Target, hydroxyacylglutathione hydrolase GloC from Clostridiaceae (possibly one domain of it): MKMSVIQAGAYMTNCYMIIDENTNESIVIDPGDAPDALLKAFKATKTKLSFILLTHGHADHTAAVSEFKKEFGVDVYMNEDDSKLINSGEYMFGTTSENATKCVSDGDELQFGDIKIKCIKTPGHTPGGMCYLIGNCLFSGDTLFNSSIGRTDFPGGNFQTLIDAIKNKLMKLDENIVVYPGHGEKTTIGYEKTHNPFI

Starting binder, a nanobody (VHH): EVQLVESGGGLVQAGGSLRLSCAASGFTVSSFFMGWYRQAPGKQRVVVASIDKGGKTHYPDSVKGRFTISRDNAKNTVYLQMNSLKPEDTAVYYCAKNVLSRPGSDHWGQGTQVTVSS

Predicted structure:
């Protein structure tokens, strides 16, 4: 498994490109802005895009989705609760052209090439926040950050819901799992378990 | 360096209007989510108007229909038009550049006092 990260837009959203080196199939997680730059970076991988994953429906994670849909014609996955908020035109959320074409729920498994993805629903930053566990890598979106957590004071957010999701679902994972957040630097489950000031 | 400077506050009679301005420097207002907040003495700071990158706006019920957030990209400035003002609107009003990810990381101006008398 090979991974690239590209920070996109004014919010410096981490877009992850993940490749199964055995099959040359790939996915993109959170193509958040700068569609021309992200498309150029993706095409340089010379891989077949299988689908797009969204950790949540905020506009700084979705803004390049429509350009990837037009270019590659692939499905986009997100949790239904955030997809509904996009459809309703909710403040801070993406537009309908950036919305999921298919939904994932807690405990679902996806696959591209020979690589399996476990979907973990972690509401609280948004109602439909998702983390994606791929091998030893957790793509946490805006649920868990290095030494911080997602904010919960925007519409649809809830602090106790987020804390419960992190403690009951993420802190139960192997401590060696590397966390790749929606913004900022990577961390580990083990580090956050002992050092995160919000947990 | 990010700076936000609020102006336009003052004393106004109930039923009157005020327009607040938030002049921004060190960033482009149209690239970020921006908000107006208020804080009355002894109360929590609460949002009263928000505008996202795409220009969508949000208001709590207490001010909906009376307050309007807007921006002028050429002046790099965010506005709050406040109409039909009530004594309960008395507060310090703050402009914020919202950070979408982490708690406690918004950038704030120093605030401007609005006092609504009966």
């Amino acid at each position: 498994m090979k991974m690239s990260v590209i920070q996109a837009g004014a919010y410096m959203t981490n877009c992850y490109m993940i490749i199964d080196e055995n099959t040359n199939e790939s996915i993109v997680i959170d193509p958040g802005d700068a569609p021309d730059a992200l498309l150029k970076a993706f095409k340089a991988t010379k891989t077949k895009l299988s689908f797009i994953l969204l950790t949540h429906g905020h506009a700084d994670h979705t803004a390049a989705v429509s350009e990837f849909k037009k270019e590659f014609g692939v499905d986009v996955y997100m949790n239904e609760d955030d997809s509904k908020l996009i459809n309703s035109g909710e403040y801070m959320f993406g537009t309908t052209s950036e919305n999921a074409t298919k939904c994932v729920s807690d405990g679902d498994e996806l696959q591209f090439g020979d690589i399996k993805i476990k979907c973990i629903k972690t509401p609280g930053h948004t109602p439909g926040g998702m983390c994606y566990l791929i091998g030893n890598c957790l793509f946490s979106g805006d649920t868990l950050f290095n030494s911080s957590i997602g904010r919960t004071d925007f519409p649809g957010g809830n602090f106790q819901t987020l804390i419960d999701a992190i403690k009951n679902k993420l802190m139960k994972l192997d401590e060696n799992i590397v966390v790749y957040p929606g913004h900022g630097e990577k961390t580990t489950i083990g580090y956050e378990k002992t050092h995160n000031p919000f947990i | 360096e990010v700076q936000l400077v609020e102006s336009g506050g003052g004393l106004v009679q109930a039923g009157g209007s005020l327009r607040l301005s938030c002049a921004a420097s060190g960033f482009t207002v149209s690239s970020f989510f921006m908000g107006w907040y208020r804080q009355a003495p002894g109360k929590q700071r609460v949002v009263v108007a928000s505008i996202d990158k795409g220009g969508k706006t949000h208001y709590p019920d207490s001010v909906k229909g009376r307050f309007t957030i807007s921006r002028d990209n050429a002046k790099n400035t965010v506005y709050l038009q406040m109409n039909s003002l009530k004594p309960e609107d008395t507060a310090v009003y703050y402009c914020a550049k919202n950070v979408l990810s982490r708690p406690g990381s918004d950038h704030w101006g120093q605030g401007t006092q609005v006092t609504v008398s009966s």

The site on GloC is built mostly from loops. It offers aromatic and nonpolar side chains, including Y11, Y91, M92, F145, F154 and F198, alongside the charged R151 and the helical residues A59 and D60. The nanobody's CDR1 lies near target Y11, its CDR2 runs along Y91, and its CDR3 stretches from Y11 across to R151.

Residues are numbered sequentially along each chain, not by an antibody scheme. Every mutation is in the binder, and each variant is compared with its parent, the best design so far. All structures and outcomes here are computed rather than measured, so real binding may differ.

Q: What is the effect of K53→M in CDR2?

A: It is predicted to boost binding, and the variant becomes the parent. The lysine forms a salt bridge with target D33, which methionine gives up to lie against target Y11, A59 and D60. The surroundings shift too: binder Y37 and V47 reach target Y91 and binder N98 meets M92, while binder F33, D52 and R102 lose some packing. An uncharged side chain may suit this spot better than lysine, even at the cost of a salt bridge.

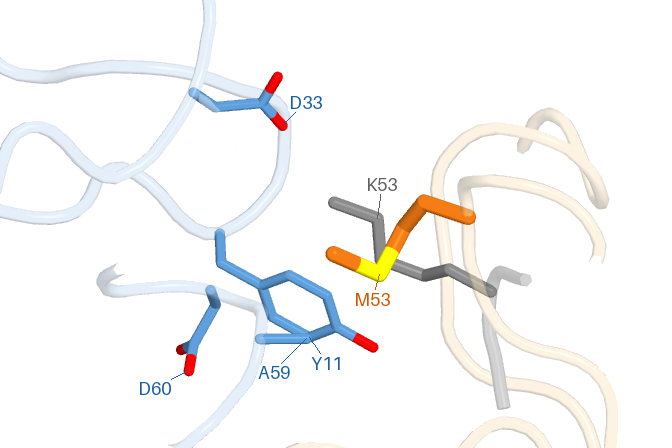
K53→M near target Y11, D33, A59 and D60, with the old side chain in gray, the new one in orange and target residues in blue. Dashes in these pictures mark polar contacts in a single prediction; the discussion ignores those that don't recur across predictions.

Q: How does L100→Y, in CDR3, compare with the parent?

A: It underperforms in silico. Leucine nestles among target Y11, H58, D60, M92 and F154, and tyrosine keeps all of these except F154. Elsewhere, binder Y37 and S50 lose their contacts with target Y91, and binder N98 leaves M92. Either the larger ring or its hydroxyl could be responsible, and this variant alone cannot separate them.

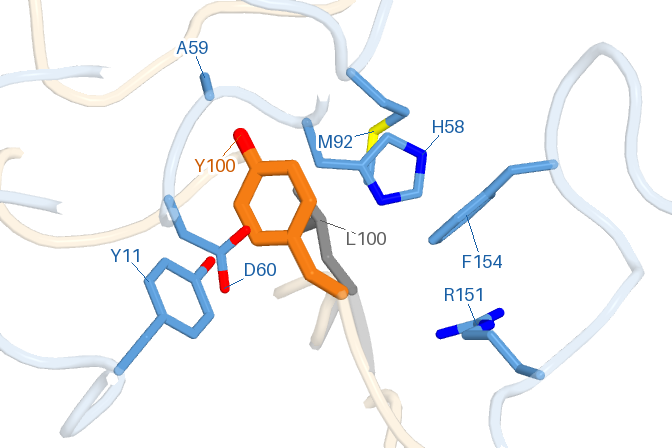
L100→Y among target Y11, H58, D60, M92 and F154.

Q: What happens with P103→V, further along CDR3?

A: The mutation is computed to be unfavorable. Proline rests against both R151 and F198 of the target, whereas valine reaches only R151. Proline rings often sit well on aromatic faces and also restrict the backbone, so the cost may come from the missing F198 contact, a looser loop, or both.

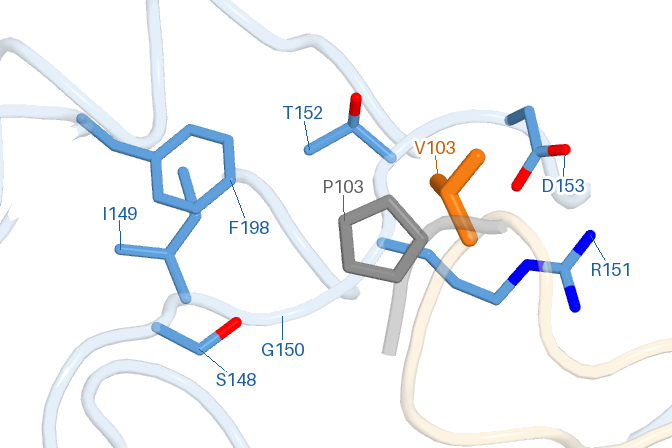
P103→V beside target residues S148 to D153 and F198.

Q: How does the CDR3 mutation L100→R fare?

A: It is predicted to be severely damaging. The variant cannot be placed reliably on the target, so there are no new contacts to interpret. Leucine's neighbors include target Y11, M92 and F154, and a long, charged side chain is probably hard to bury among them, even with the acidic D60 close by.

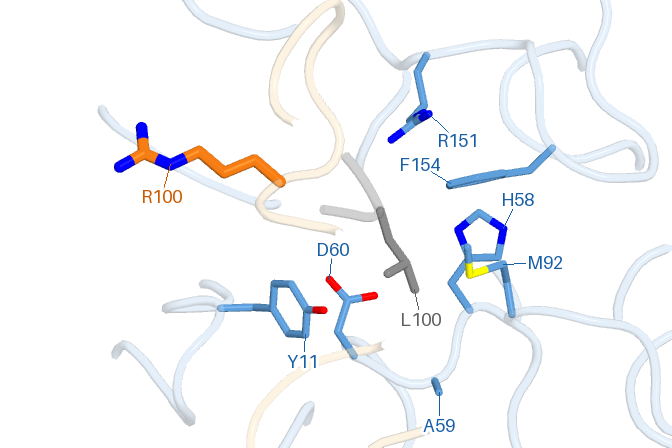
L100→R, with the variant laid onto the parent's pose, near target Y11, D60, M92, R151 and F154.

Q: Back in CDR2, what does M53→S do?

A: It is predicted to be tolerated, with no clear gain, so methionine stays. Serine gives up the packing against target Y11, A59 and D60 and finds no lasting partner. Meanwhile, binder F33 trades target Y91 for Y11 and A59. That shift may compensate, or the earlier benefit of K53→M may owe more to removing lysine than to adding methionine.

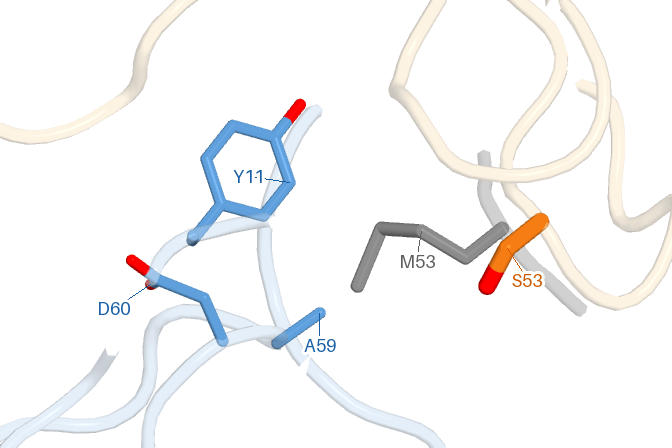
M53→S with target Y11, A59 and D60.

Q: What is expected of L100→F in CDR3?

A: It performs about as well as the parent in silico, and leucine is kept. Phenylalanine retains target Y11, H58, D60 and M92, loses F154 and adds A59. Binder K56 gains target T95 and the binder's own H58 gains E90, while binder N98 leaves M92. Since both aromatic replacements lose F154, tyrosine's penalty more plausibly stems from its hydroxyl. The position appears to prefer a nonpolar side chain.

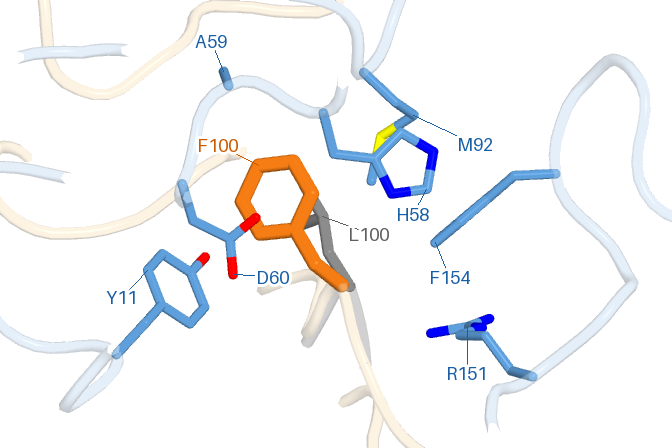
L100→F among target Y11, H58, A59, D60, M92 and F154.

Q: What comes of F33→H/S105→N, in CDR1 and CDR3?

A: Together they are predicted to diminish binding. Histidine preserves the backbone hydrogen bond to target Y11 and the packing with Y91 and M92. Binder S105 only grazes target R151, and asparagine there makes no stable contact. Binder K56 picks up target T95, while L100 loses target H58. A more polar ring may suit Y91 and M92 less well, but neither mutation is tested alone, so the cause remains open.

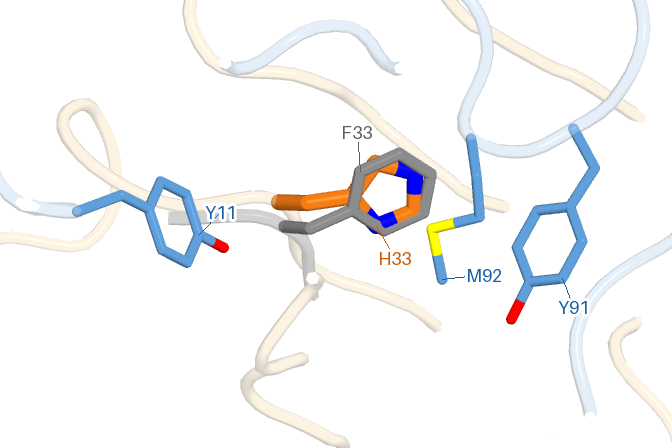
F33→H next to target Y11, Y91 and M92.

Q: How does the design respond to S101→Q in CDR3?

A: The variant underperforms by a wide margin in silico. Like serine, glutamine lies against target F145 and H183 and makes a backbone-to-backbone hydrogen bond with R151. The only loss is between binder L100 and target H58, so the contacts do not explain a drop this large.

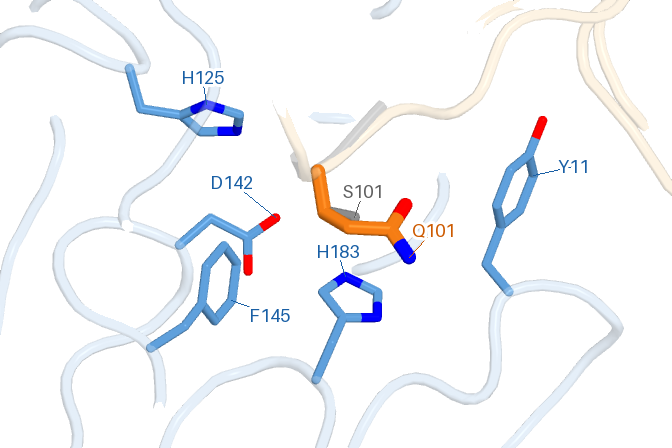
S101→Q with target Y11, H125, D142, F145 and H183.

Q: What is the result of F33→A/M34→Y in CDR1?

A: The pair is predicted to be advantageous, and both mutations are carried forward. Alanine keeps the backbone hydrogen bond to target Y11 but loses the ring's packing with Y91 and M92. Tyrosine at 34 just brushes target Y91, where methionine has no steady contact.

Binder D52 now settles against target Y91 and M92 and hydrogen bonds to the M92 backbone, while binder Y37, V47 and N98 lose their contacts with that pair. Removing the ring may let CDR2 move in, although the gain cannot be assigned to either mutation alone.

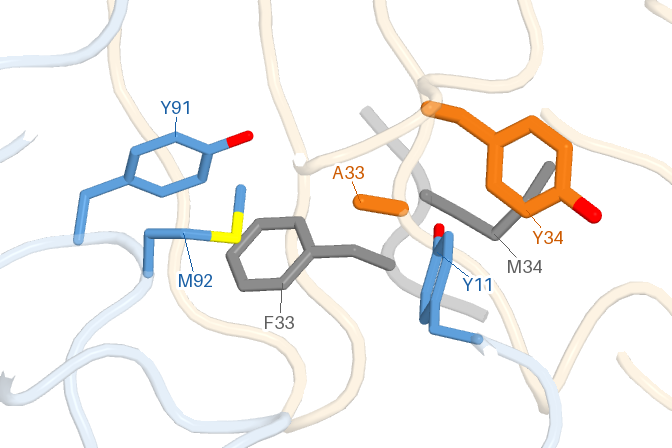
F33→A/M34→Y near target Y11, Y91 and M92.

Q: On this parent, what does S101→W do in CDR3?

A: It is computed to be roughly neutral and is not adopted. Tryptophan keeps serine's contacts with target F145 and H183 and the backbone bond to R151, and it also reaches D142. Since so large a side chain fits, bulk alone is an unlikely explanation for the glutamine result, though that variant has a different parent.

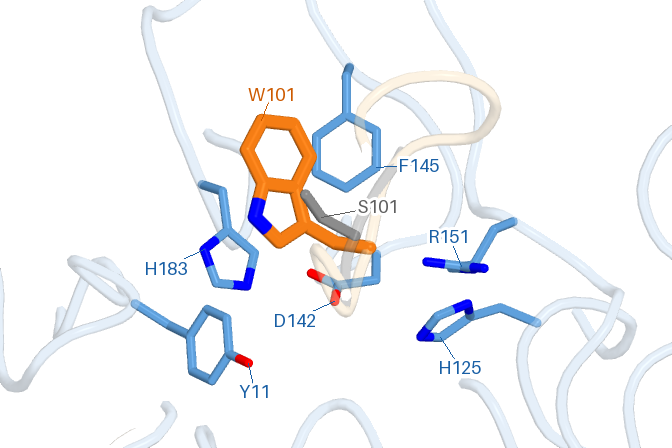
S101→W with target D142, F145, R151 and H183.

Q: How does S31→T in CDR1 compare?

A: Predicted binding is essentially unchanged, and serine remains. Both residues only skim target A10 and Y11, although the variant gains a contact between binder N98 and target F154. Position 31 seems to lie at the rim, where an added methyl group matters little.

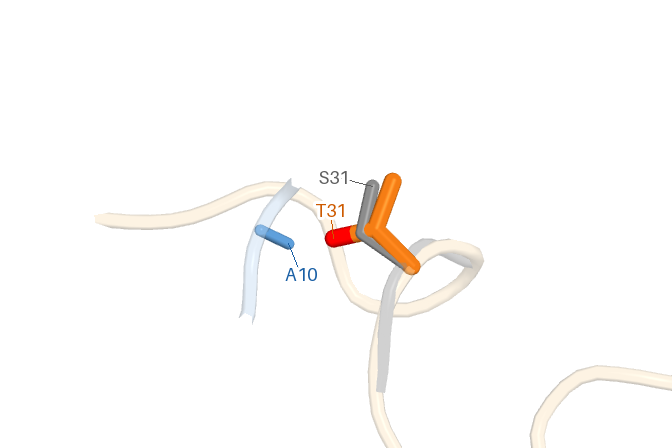
S31→T beside target A10.

Q: What follows from S101→N in CDR3?

A: It is computed to be strongly unfavorable. Asparagine loses target F145 and H183 as well as the backbone hydrogen bond to R151, and lies against Y11 instead, which suggests that the loop or the whole binder has shifted. Both amides tried here fare poorly, while serine and tryptophan are accepted. Side-chain chemistry may therefore matter more than size.

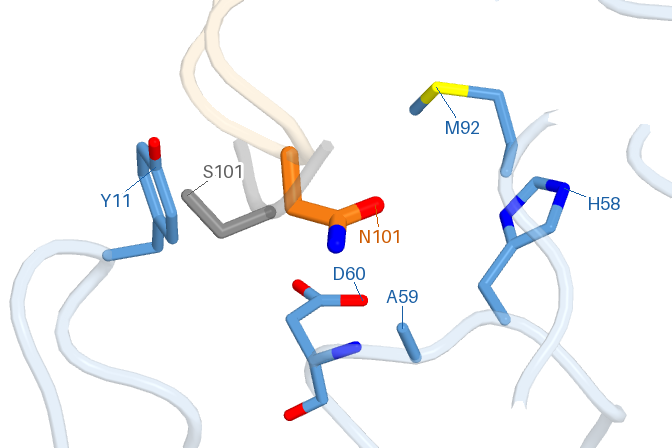
S101→N, with the parent laid onto the variant's pose, near target Y11, H58, A59, D60 and M92.

Q: What is the effect of V99→S, also in CDR3?

A: This variant outperforms the parent in silico and takes its place. Valine and serine both hydrogen bond to target R151 through the backbone, and no contact changes to account for the gain. One possibility is that a small polar side chain suits a spot where valine's nonpolar surface finds nothing on the target to cover.

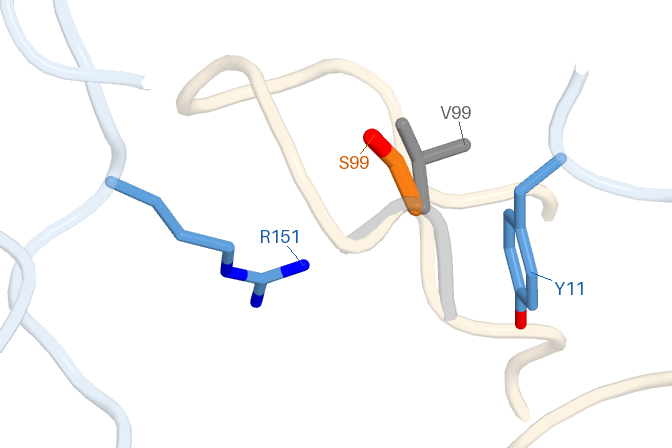
V99→S with target Y11 and R151.

Q: And S99→T at the same position?

A: It is predicted to be tolerated but no better, so serine is retained. Threonine keeps the backbone bond to target R151 and adds a further hydrogen bond to that residue. An extra bond need not help, since it can simply replace one made with water. The similar results for serine and threonine fit a preference for a hydroxyl here.

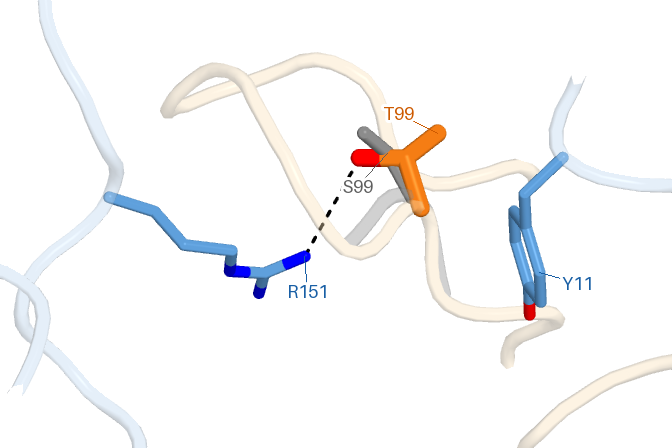
S99→T with target Y11 and R151.

Q: How does S31→W fare in CDR1?

A: It comes out about level with the parent in silico and is not kept. Tryptophan rests on target A10, where serine makes only glancing contact with A10 and Y11. With serine, threonine and tryptophan performing alike, this position appears permissive.

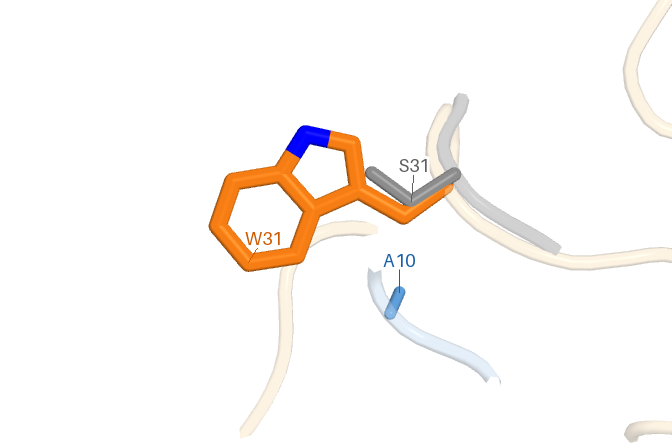
S31→W beside target A10.

Q: What does F32→L do, one residue along?

A: It is predicted to diminish binding, so phenylalanine stays. The aromatic ring spans target A10 and Y11, whereas leucine meets only Y11. The broad, flat side chain probably covers this loop better than a smaller, branched one, even though both are nonpolar.

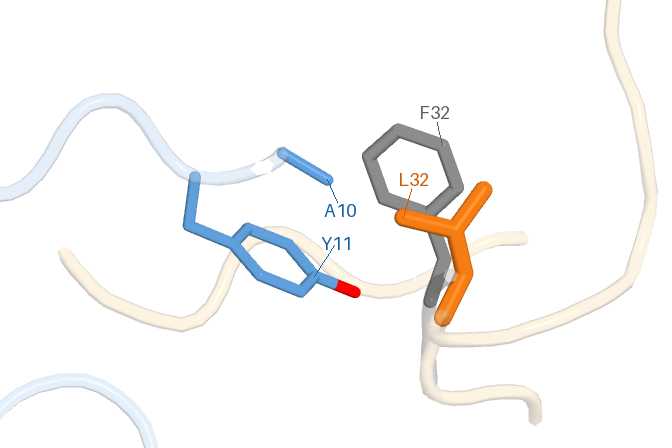
F32→L next to target A10 and Y11.

The best design overall carries F33→A/M34→Y/K53→M/V99→S. It far outperforms the starting nanobody in silico, and its interface is predicted with confidence.

Final sequence: EVQLVESGGGLVQAGGSLRLSCAASGFTVSSFAYGWYRQAPGKQRVVVASIDMGGKTHYPDSVKGRFTISRDNAKNTVYLQMNSLKPEDTAVYYCAKNSLSRPGSDHWGQGTQVTVSS

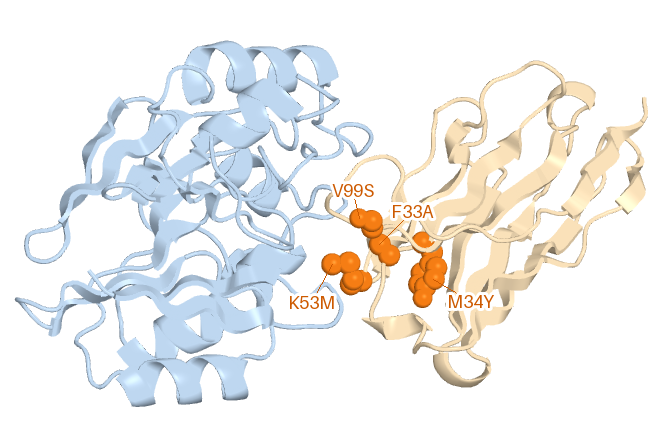
The final complex, with the target in pale blue, the binder in pale orange and side chains that differ from the start as orange spheres.

Against this target, the predictions favor a CDR3 that combines backbone hydrogen bonds with nonpolar packing. Binder N98 bonds through its backbone to target Y11, positions 99 and 101 do the same to R151, and binder D106 forms a salt bridge with that arginine. Serine or threonine is preferred over valine at 99. Position 100 calls for leucine or phenylalanine against target Y11, D60 and M92, position 101 for serine or tryptophan against F145 and H183, and position 103 for proline against R151 and F198.

In CDR1, they favor phenylalanine at 32 over target A10 and Y11, with A33 and Y34 taken as a pair, while position 31 can vary. In CDR2, uncharged methionine or serine suits position 53, with methionine lying against target Y11 and M92 in the final model. Binder S50, D52, K56 and H58 surround target Y91, though no variant tests them.

The predictions argue against lysine at binder position 53, leucine at 32, tyrosine at 100, valine at 103 and the F33→H/S105→N combination, and most strongly against arginine at 100 and glutamine or asparagine at 101.